The starting design was a 74-residue minibinder that laid two helices across a largely helical face of its target, a Gloeobacter protein annotated as a ferredoxin. Every structure and binding change described here was computed, and none was measured.

Target sequence: MDGSQPAGSVQDQMWRCIDLCLSAHHMCLATAMHRIELGGEAADLAQVRLLLDCAELCQTHANLMSRQSEFHVRVSPLCAEACNRAATACEMLKDDPQAQACAKACRLASESCEKMTYAGSALGATA

Starting binder: MDEEKIIILLRLLLQYITSVQASITSVLELAKAKNKGGSDDKDDVERFLKIYKRHKEETKELLERVEKVLEKKK

The predicted pose of the binder on its target:
């Protein structure tokens, strides 16, 4: 059947965003673990907290998309912001390849979260 | 020196990863329920399941690593 638009195109965008957010979630946790294992100044509390905040928002955003909750559009910009802040912090750790990989995963997730903001329903108009 | 700070951070990470496992389970159960109700999207549902099962496996591996590091730091 040559229908007008395949249903998979909207679903492909959503599962891609879920995949990218869960990849960023994993990289943030792995990087936090890595920094904690290094100890000393590498185990900076503010940076670990930022990575954990980013991971939590990525997981929440992915879960909301997976169950098609209208609230995902409200979380998308928060997730994008947290990913960008985590990426910036990780990029400053130029001698840490784990942190550099985390930054890249976070930038990809942020871009995808911004796209989901446009594609989602207009739930943000509340009283 | 900062050994107590590291242990606190590892315990916080352990607690968070444990809560993530519960969250993954809830998404997997919802996907199973959706699959039984909507047959036309089986490939998409299987892709979600594959992503979340991998996420569950990776999360379990991180949990085990944190536990080993905490045991070593007794």
């Amino acid at each position: 059947m040559d229908g007008s638009q395949p249903a998979g195109s909207v679903q492909d965008q959503m599962w891609r965003c879920i995949d990218l957010c869960l990849s960023a979630h994993h990289m943030c946790l792995a990087t936090a673990m890595h920094r904690i294992e290094l100890g000393g100044e590498a185990a900076d509390l503010a940076q670990v907290r930022l990575l954990l905040d980013c991971a939590e928002l990525c997981q929440t955003h992915a879960n909301l998309m997976s169950r098609q909750s209208e609230f995902h559009v409200r979380v998308s910009p928060l997730c994008a912001e947290a990913c960008n802040r985590a990426a910036t912090a990780c990029e400053m750790l130029k001698d840490d390849p784990q942190a550099q990989a985390c930054a890249k995963a976070c930038r990809l997730a942020s871009e995808s979260c911004e796209k989901m903001t446009y594609a989602g329903s207009a739930l943000g108009a509340t009283a | 020196m900062d050994e107590e700070k590291i242990i606190i951070l590892l315990r916080l990470l352990l607690q968070y990863i444990t809560s993530v496992q519960a969250s993954i389970t809830s998404v997997l159960e919802l996907a199973k329920a959706k699959n039984k109700g909507g047959s036309d999207d089986k490939d998409d549902v299987e892709r979600f399941l594959k992503i979340y099962k991998r996420h569950k496996e990776e999360t379990k591996e991180l949990l085990e690593r944190v536990e080993k590091v905490l045991e070593k730091k007794k």

The binder's first helix ran from target I36 and M33, which it covered with aliphatic side chains, past H25 to N63 and R67. Its second helix ran back from target W15, over L22 and H26, to M33 and E37. Each design below was made from, and compared with, the best one so far, called the reference. Mutations always refer to the binder.

The first design, E58D, shortened a second-helix glutamate that rested against target H26. The change seemed to do nothing to predicted binding. Aspartate still reached H26, and although a few contacts shifted elsewhere, either acidic side chain apparently served. The mutation was not kept.

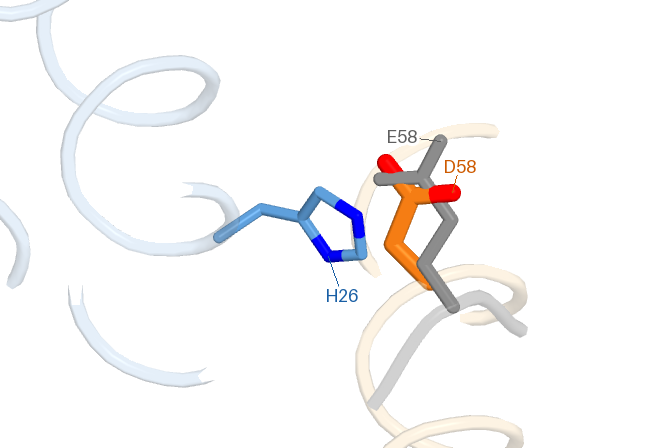
E58D beside target H26, with the old side chain in gray, the new one in orange and target residues in blue. Throughout, dashed lines are the polar contacts of just the one model drawn; only those that persist from model to model count as bonds in the text.

L10F put an aromatic ring in place of a first-helix leucine that lay against target M33 and I36. Relative to the reference, it made a poorer predicted binder. The design had no reliable pose, so it is only an inference that the ring was too bulky for this patch.

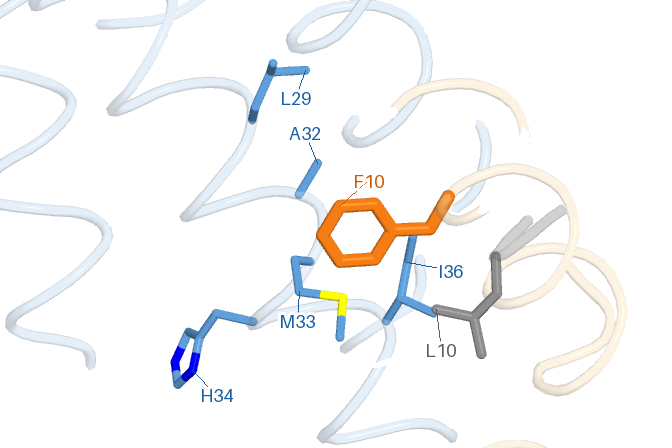
L10F overlaid on the reference pose, near target L29, M33 and I36.

I6L moved the branch point of a first-helix side chain that touched target I36 and G39. It rendered the binder less potent in predicted binding, and its placement became uncertain. Since the two residues are equal in size and similarly hydrophobic, shape probably mattered.

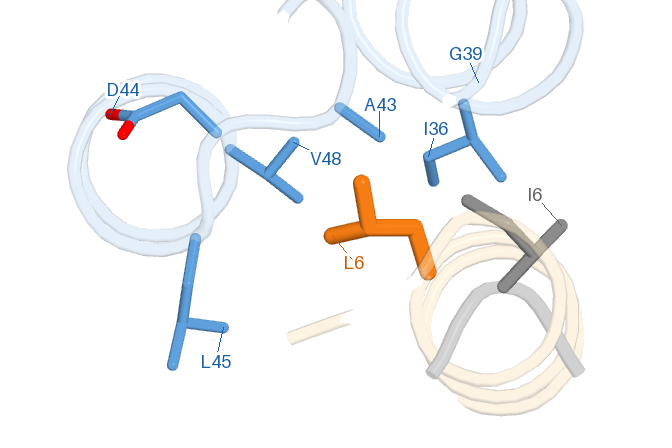
I6L overlaid on the reference pose, near target I36, G39, A43 and L45.

L62N introduced an amide where a second-helix leucine met target H26, L29 and A30. This design was predicted to engage the target less tightly than the reference. No dependable pose emerged, but asparagine would plausibly lose leucine's close fit to a mostly nonpolar surface.

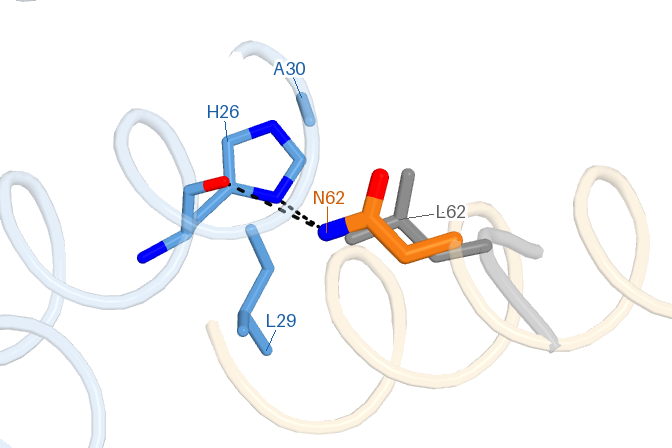
L62N with target H26, L29 and A30.

Y16W enlarged a first-helix tyrosine that contacted target H25, L29 and E56 and hydrogen-bonded to the E56 backbone. The change seemed to hurt predicted binding. The new contacts could not be trusted, though tryptophan lacks the hydroxyl and may have been too wide for the site.

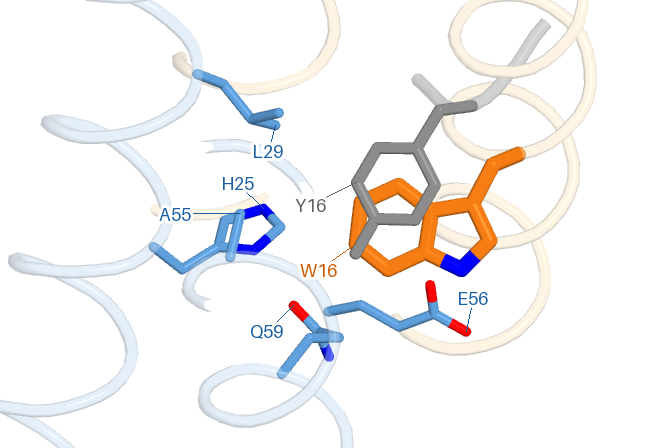
Y16W among target H25, L29, E56 and Q59.

V27I added a carbon to a first-helix valine lying against target N63. Relative to the reference, it gave an equivalent binder in the prediction. Isoleucine kept the N63 contact, suggesting room for the extra carbon but little reward. The starting design remained the reference.

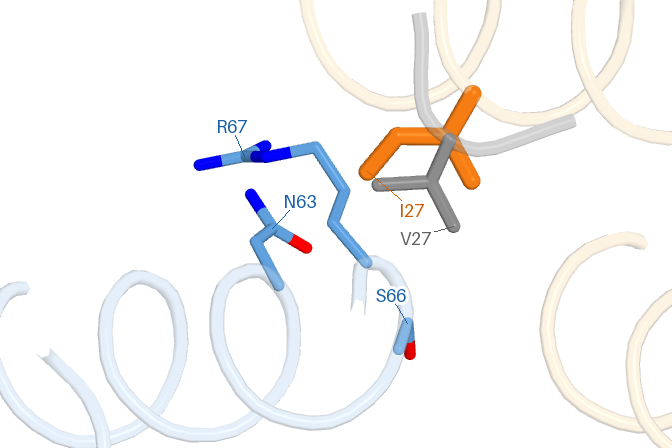
V27I near target N63, S66 and R67.

L62Y returned to the leucine over target H26, L29 and A30, this time with a large aromatic residue. It rendered the binder far less potent in predicted binding and left no credible pose. Together with L62N, this suggested a site sensitive to size and shape as well as polarity.

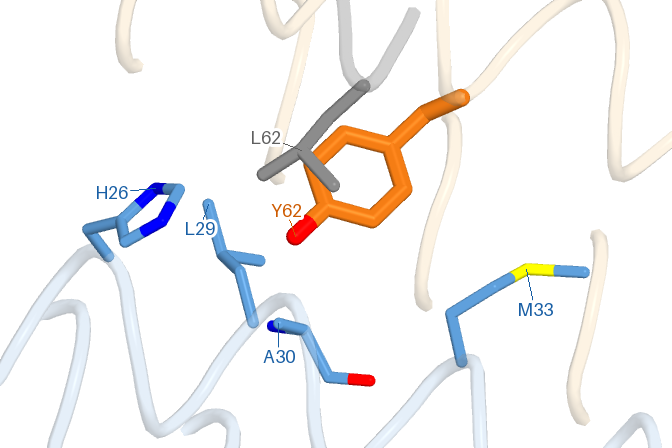
L62Y with target H26, L29, A30 and M33.

D44P replaced an aspartate near the start of the second helix that touched target Q11. The binder bearing it was expected to engage the target as tightly as the reference, which stayed in place. Proline only grazed target W15. Helices often tolerate proline in their first turn, which may explain the lack of a penalty.

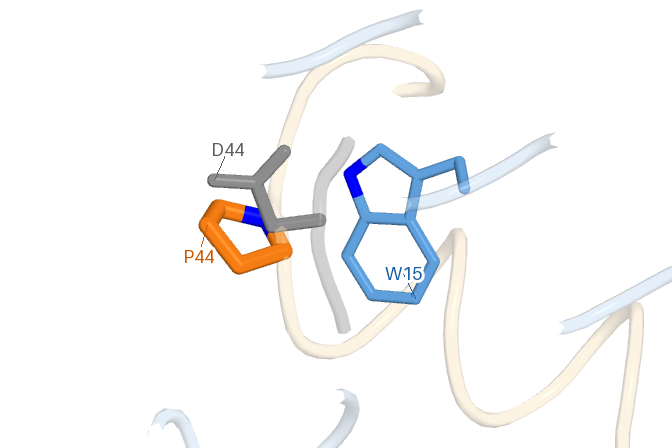
D44P near target W15, with the earlier binder overlaid on the new pose.

K5M exchanged a first-helix lysine, hydrogen-bonded to the backbone of target A43, for an uncharged side chain. The change seemed to help predicted binding, and this design became the reference. Methionine itself found no lasting partner. Elsewhere, binder M1 met target A43, binder L9 met target L45, and binder D44 hydrogen-bonded to target W15, while binder I6 and L9 lost target I36. These scattered shifts did not clearly explain the gain.

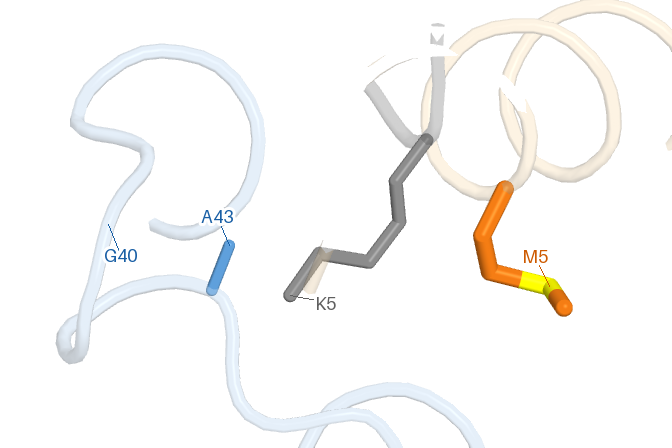
K5M beside target G40 and A43.

I17Q placed a polar residue at a first-helix position that only brushed target L29. Relative to the K5M reference, it made a far poorer predicted binder, with no well-defined pose. So faint a contact could hardly account for the loss. Isoleucine may instead have supported the packing of the binder's own helices.

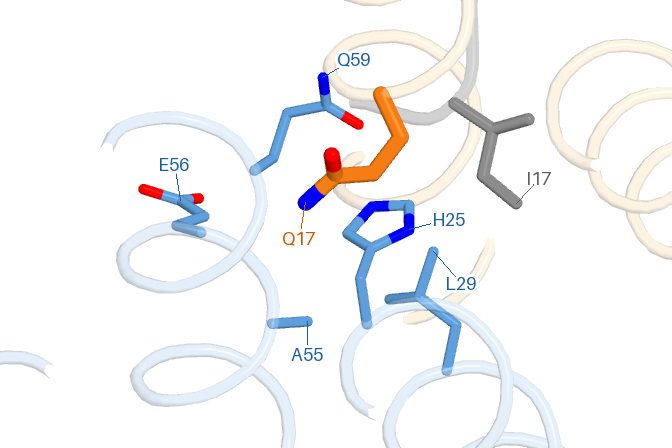
I17Q overlaid on the reference pose, near target H25, L29 and Q59.

R54H altered a second-helix arginine that formed a salt bridge with target D19. It rendered the binder less potent in modelled binding. Histidine, shorter and mostly neutral, held no consistent contact with the target. Losing the charge pair probably outweighed the new contacts that binder F48 and Y52 made with target I18.

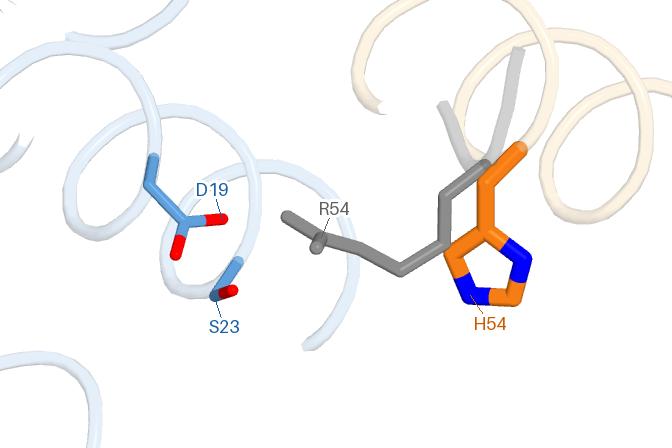
R54H with target D19 and S23.

L62M offered target H26, L29 and A30 a flexible, unbranched hydrophobic residue in place of leucine. This design was predicted to engage the target far less tightly than the reference, and it could not be placed reliably. Hydrophobicity alone was apparently insufficient: all three substitutions pointed to a need for leucine's particular branched, nonpolar shape.

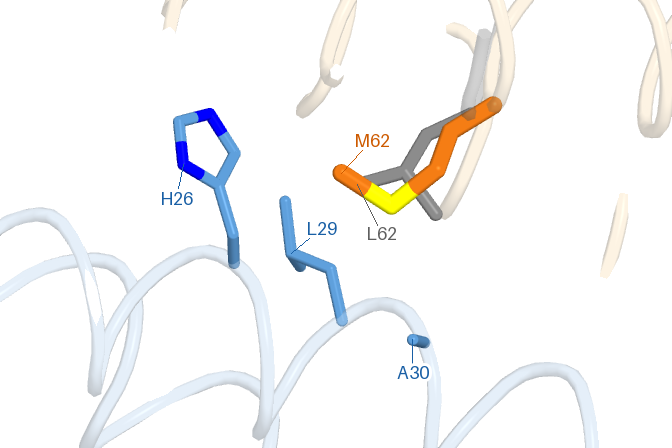
L62M against target H26, L29 and A30.

L30Y changed a leucine late in the first helix that leaned on target R67. The change seemed to improve predicted binding and was carried forward with K5M. Tyrosine also lay against R67, and aromatic rings often pair well with arginine's flat, charged end. Distant shifts may have contributed too. Binder M1 gained a backbone hydrogen bond with target G40, and binder I6 and L9 regained target I36, although binder L10 and L62 lost target M33 and H26, respectively.

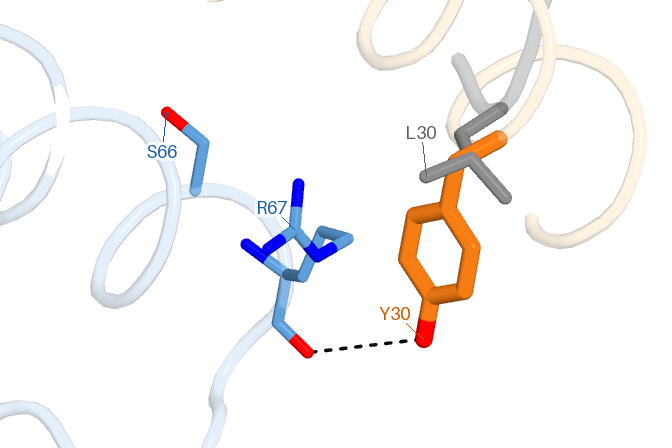
L30Y beside target S66 and R67.

E58N both shortened and neutralized the glutamate next to target H26. Relative to the K5M/L30Y reference, it made a much poorer predicted binder, without a trustworthy pose. The similarly sized aspartate had been tolerated in the starting design, so the missing negative charge was the likelier cause.

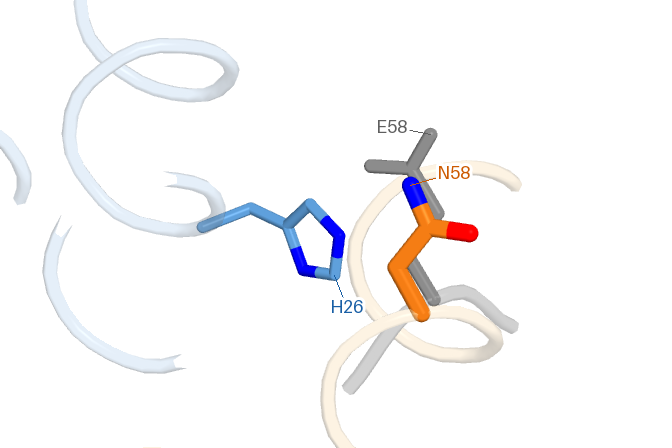
E58N next to target H26.

R47G removed a second-helix side chain that formed a salt bridge with target D12 and rested on target W15. It left the binder neither more nor less potent in predicted binding and was not kept. Glycine made no stable contact, which suggested that this salt bridge mattered less than the one to target D19.

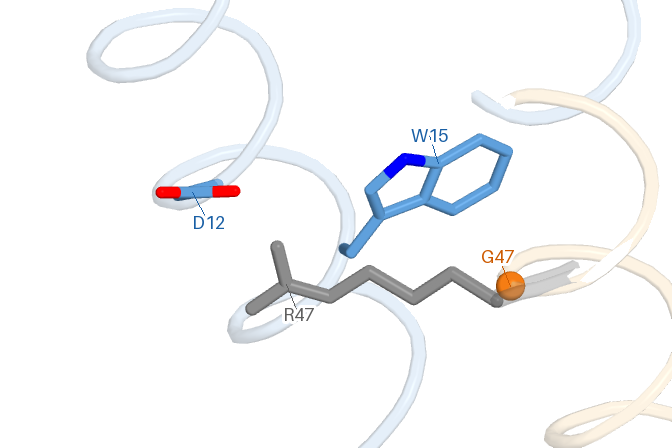
R47G with target D12 and W15.

Y52W enlarged a second-helix tyrosine that touched target L22 and S66 and hydrogen-bonded to the backbones of target A62 and N63 and the side chains of N63 and S66. The binder bearing it was predicted to engage the target more tightly than the reference, and took its place. Tryptophan lay against all four residues while keeping a hydrogen bond to S66. Broader packing apparently more than repaid the lost hydrogen bonds.

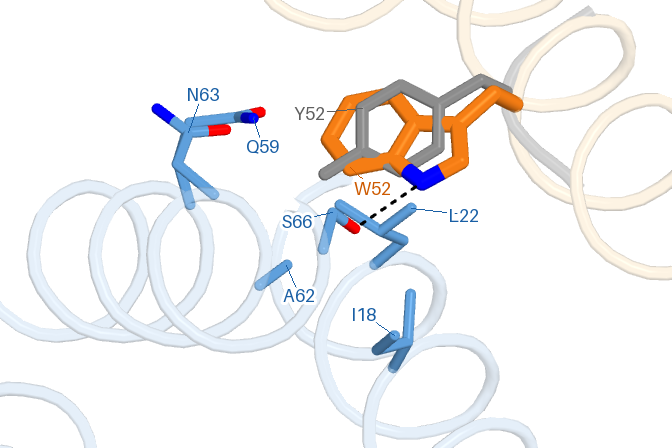
Y52W among target L22, A62, N63 and S66.

V20E put a charge on the first helix where valine contacted target H25. Against the K5M/L30Y/Y52W reference, the change seemed to hurt predicted binding badly. Glutamate lay against target Q59 instead and formed no salt bridge, so the likely cost was partly burying a charge without a partner.

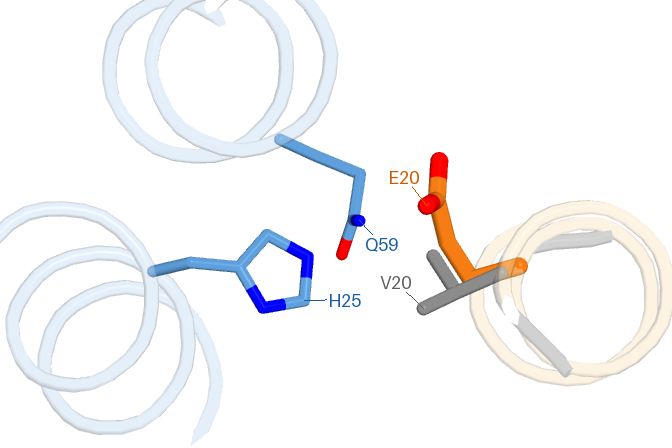
V20E with target H25 and Q59.

F48R substituted arginine for a second-helix phenylalanine that sat against target W15. Relative to the reference, it made a far poorer predicted binder. Arginine still touched W15, but binder M1, I6 and V27 lost their respective contacts with target G40, G39 and N63. The nonpolar ring may have seated the whole binder in a way that a flexible, charged chain could not.

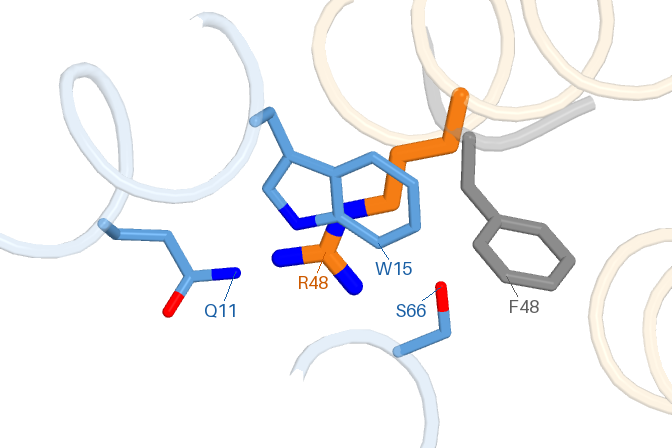
F48R near target Q11, W15 and S66.

The best design overall was K5M/L30Y/Y52W. It was predicted to bind far better than the starting design, and its interface was modelled with confidence.

Final binder: MDEEMIIILLRLLLQYITSVQASITSVLEYAKAKNKGGSDDKDDVERFLKIWKRHKEETKELLERVEKVLEKKK

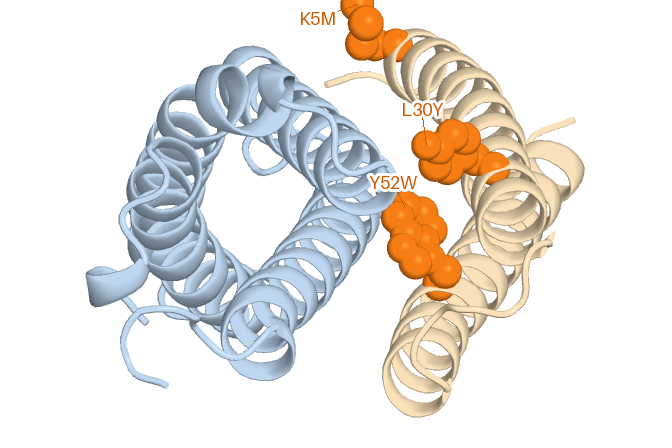
The whole final complex, with the target in pale blue, the binder in pale orange and the side chains of K5M/L30Y/Y52W as orange spheres.

For this target, the predictions favored closely fitted nonpolar side chains: binder I6 and L10 on target I36, binder L62 on target L29 and A30, and binder V20 on target H25, with binder I17 possibly supporting the fold. They favored aromatic residues at particular sites, namely tyrosine at 16 against target H25, L29 and E56, tyrosine at 30 against target R67, phenylalanine at 48 against target W15, and tryptophan at 52 between target L22 and S66. Charge appeared useful as an arginine at 54 facing target D19 and an acid at 58 facing target H26, whereas position 5 did better with methionine than lysine.

Binder positions 27, 44 and 47 each tolerated the one substitution tried. The changes to avoid, by these predictions, were reshaping the side chains at 6 or 62, enlarging those at 10 or 16, placing polar or charged residues at 17, 20 or 48, and removing the charge at 54 or 58.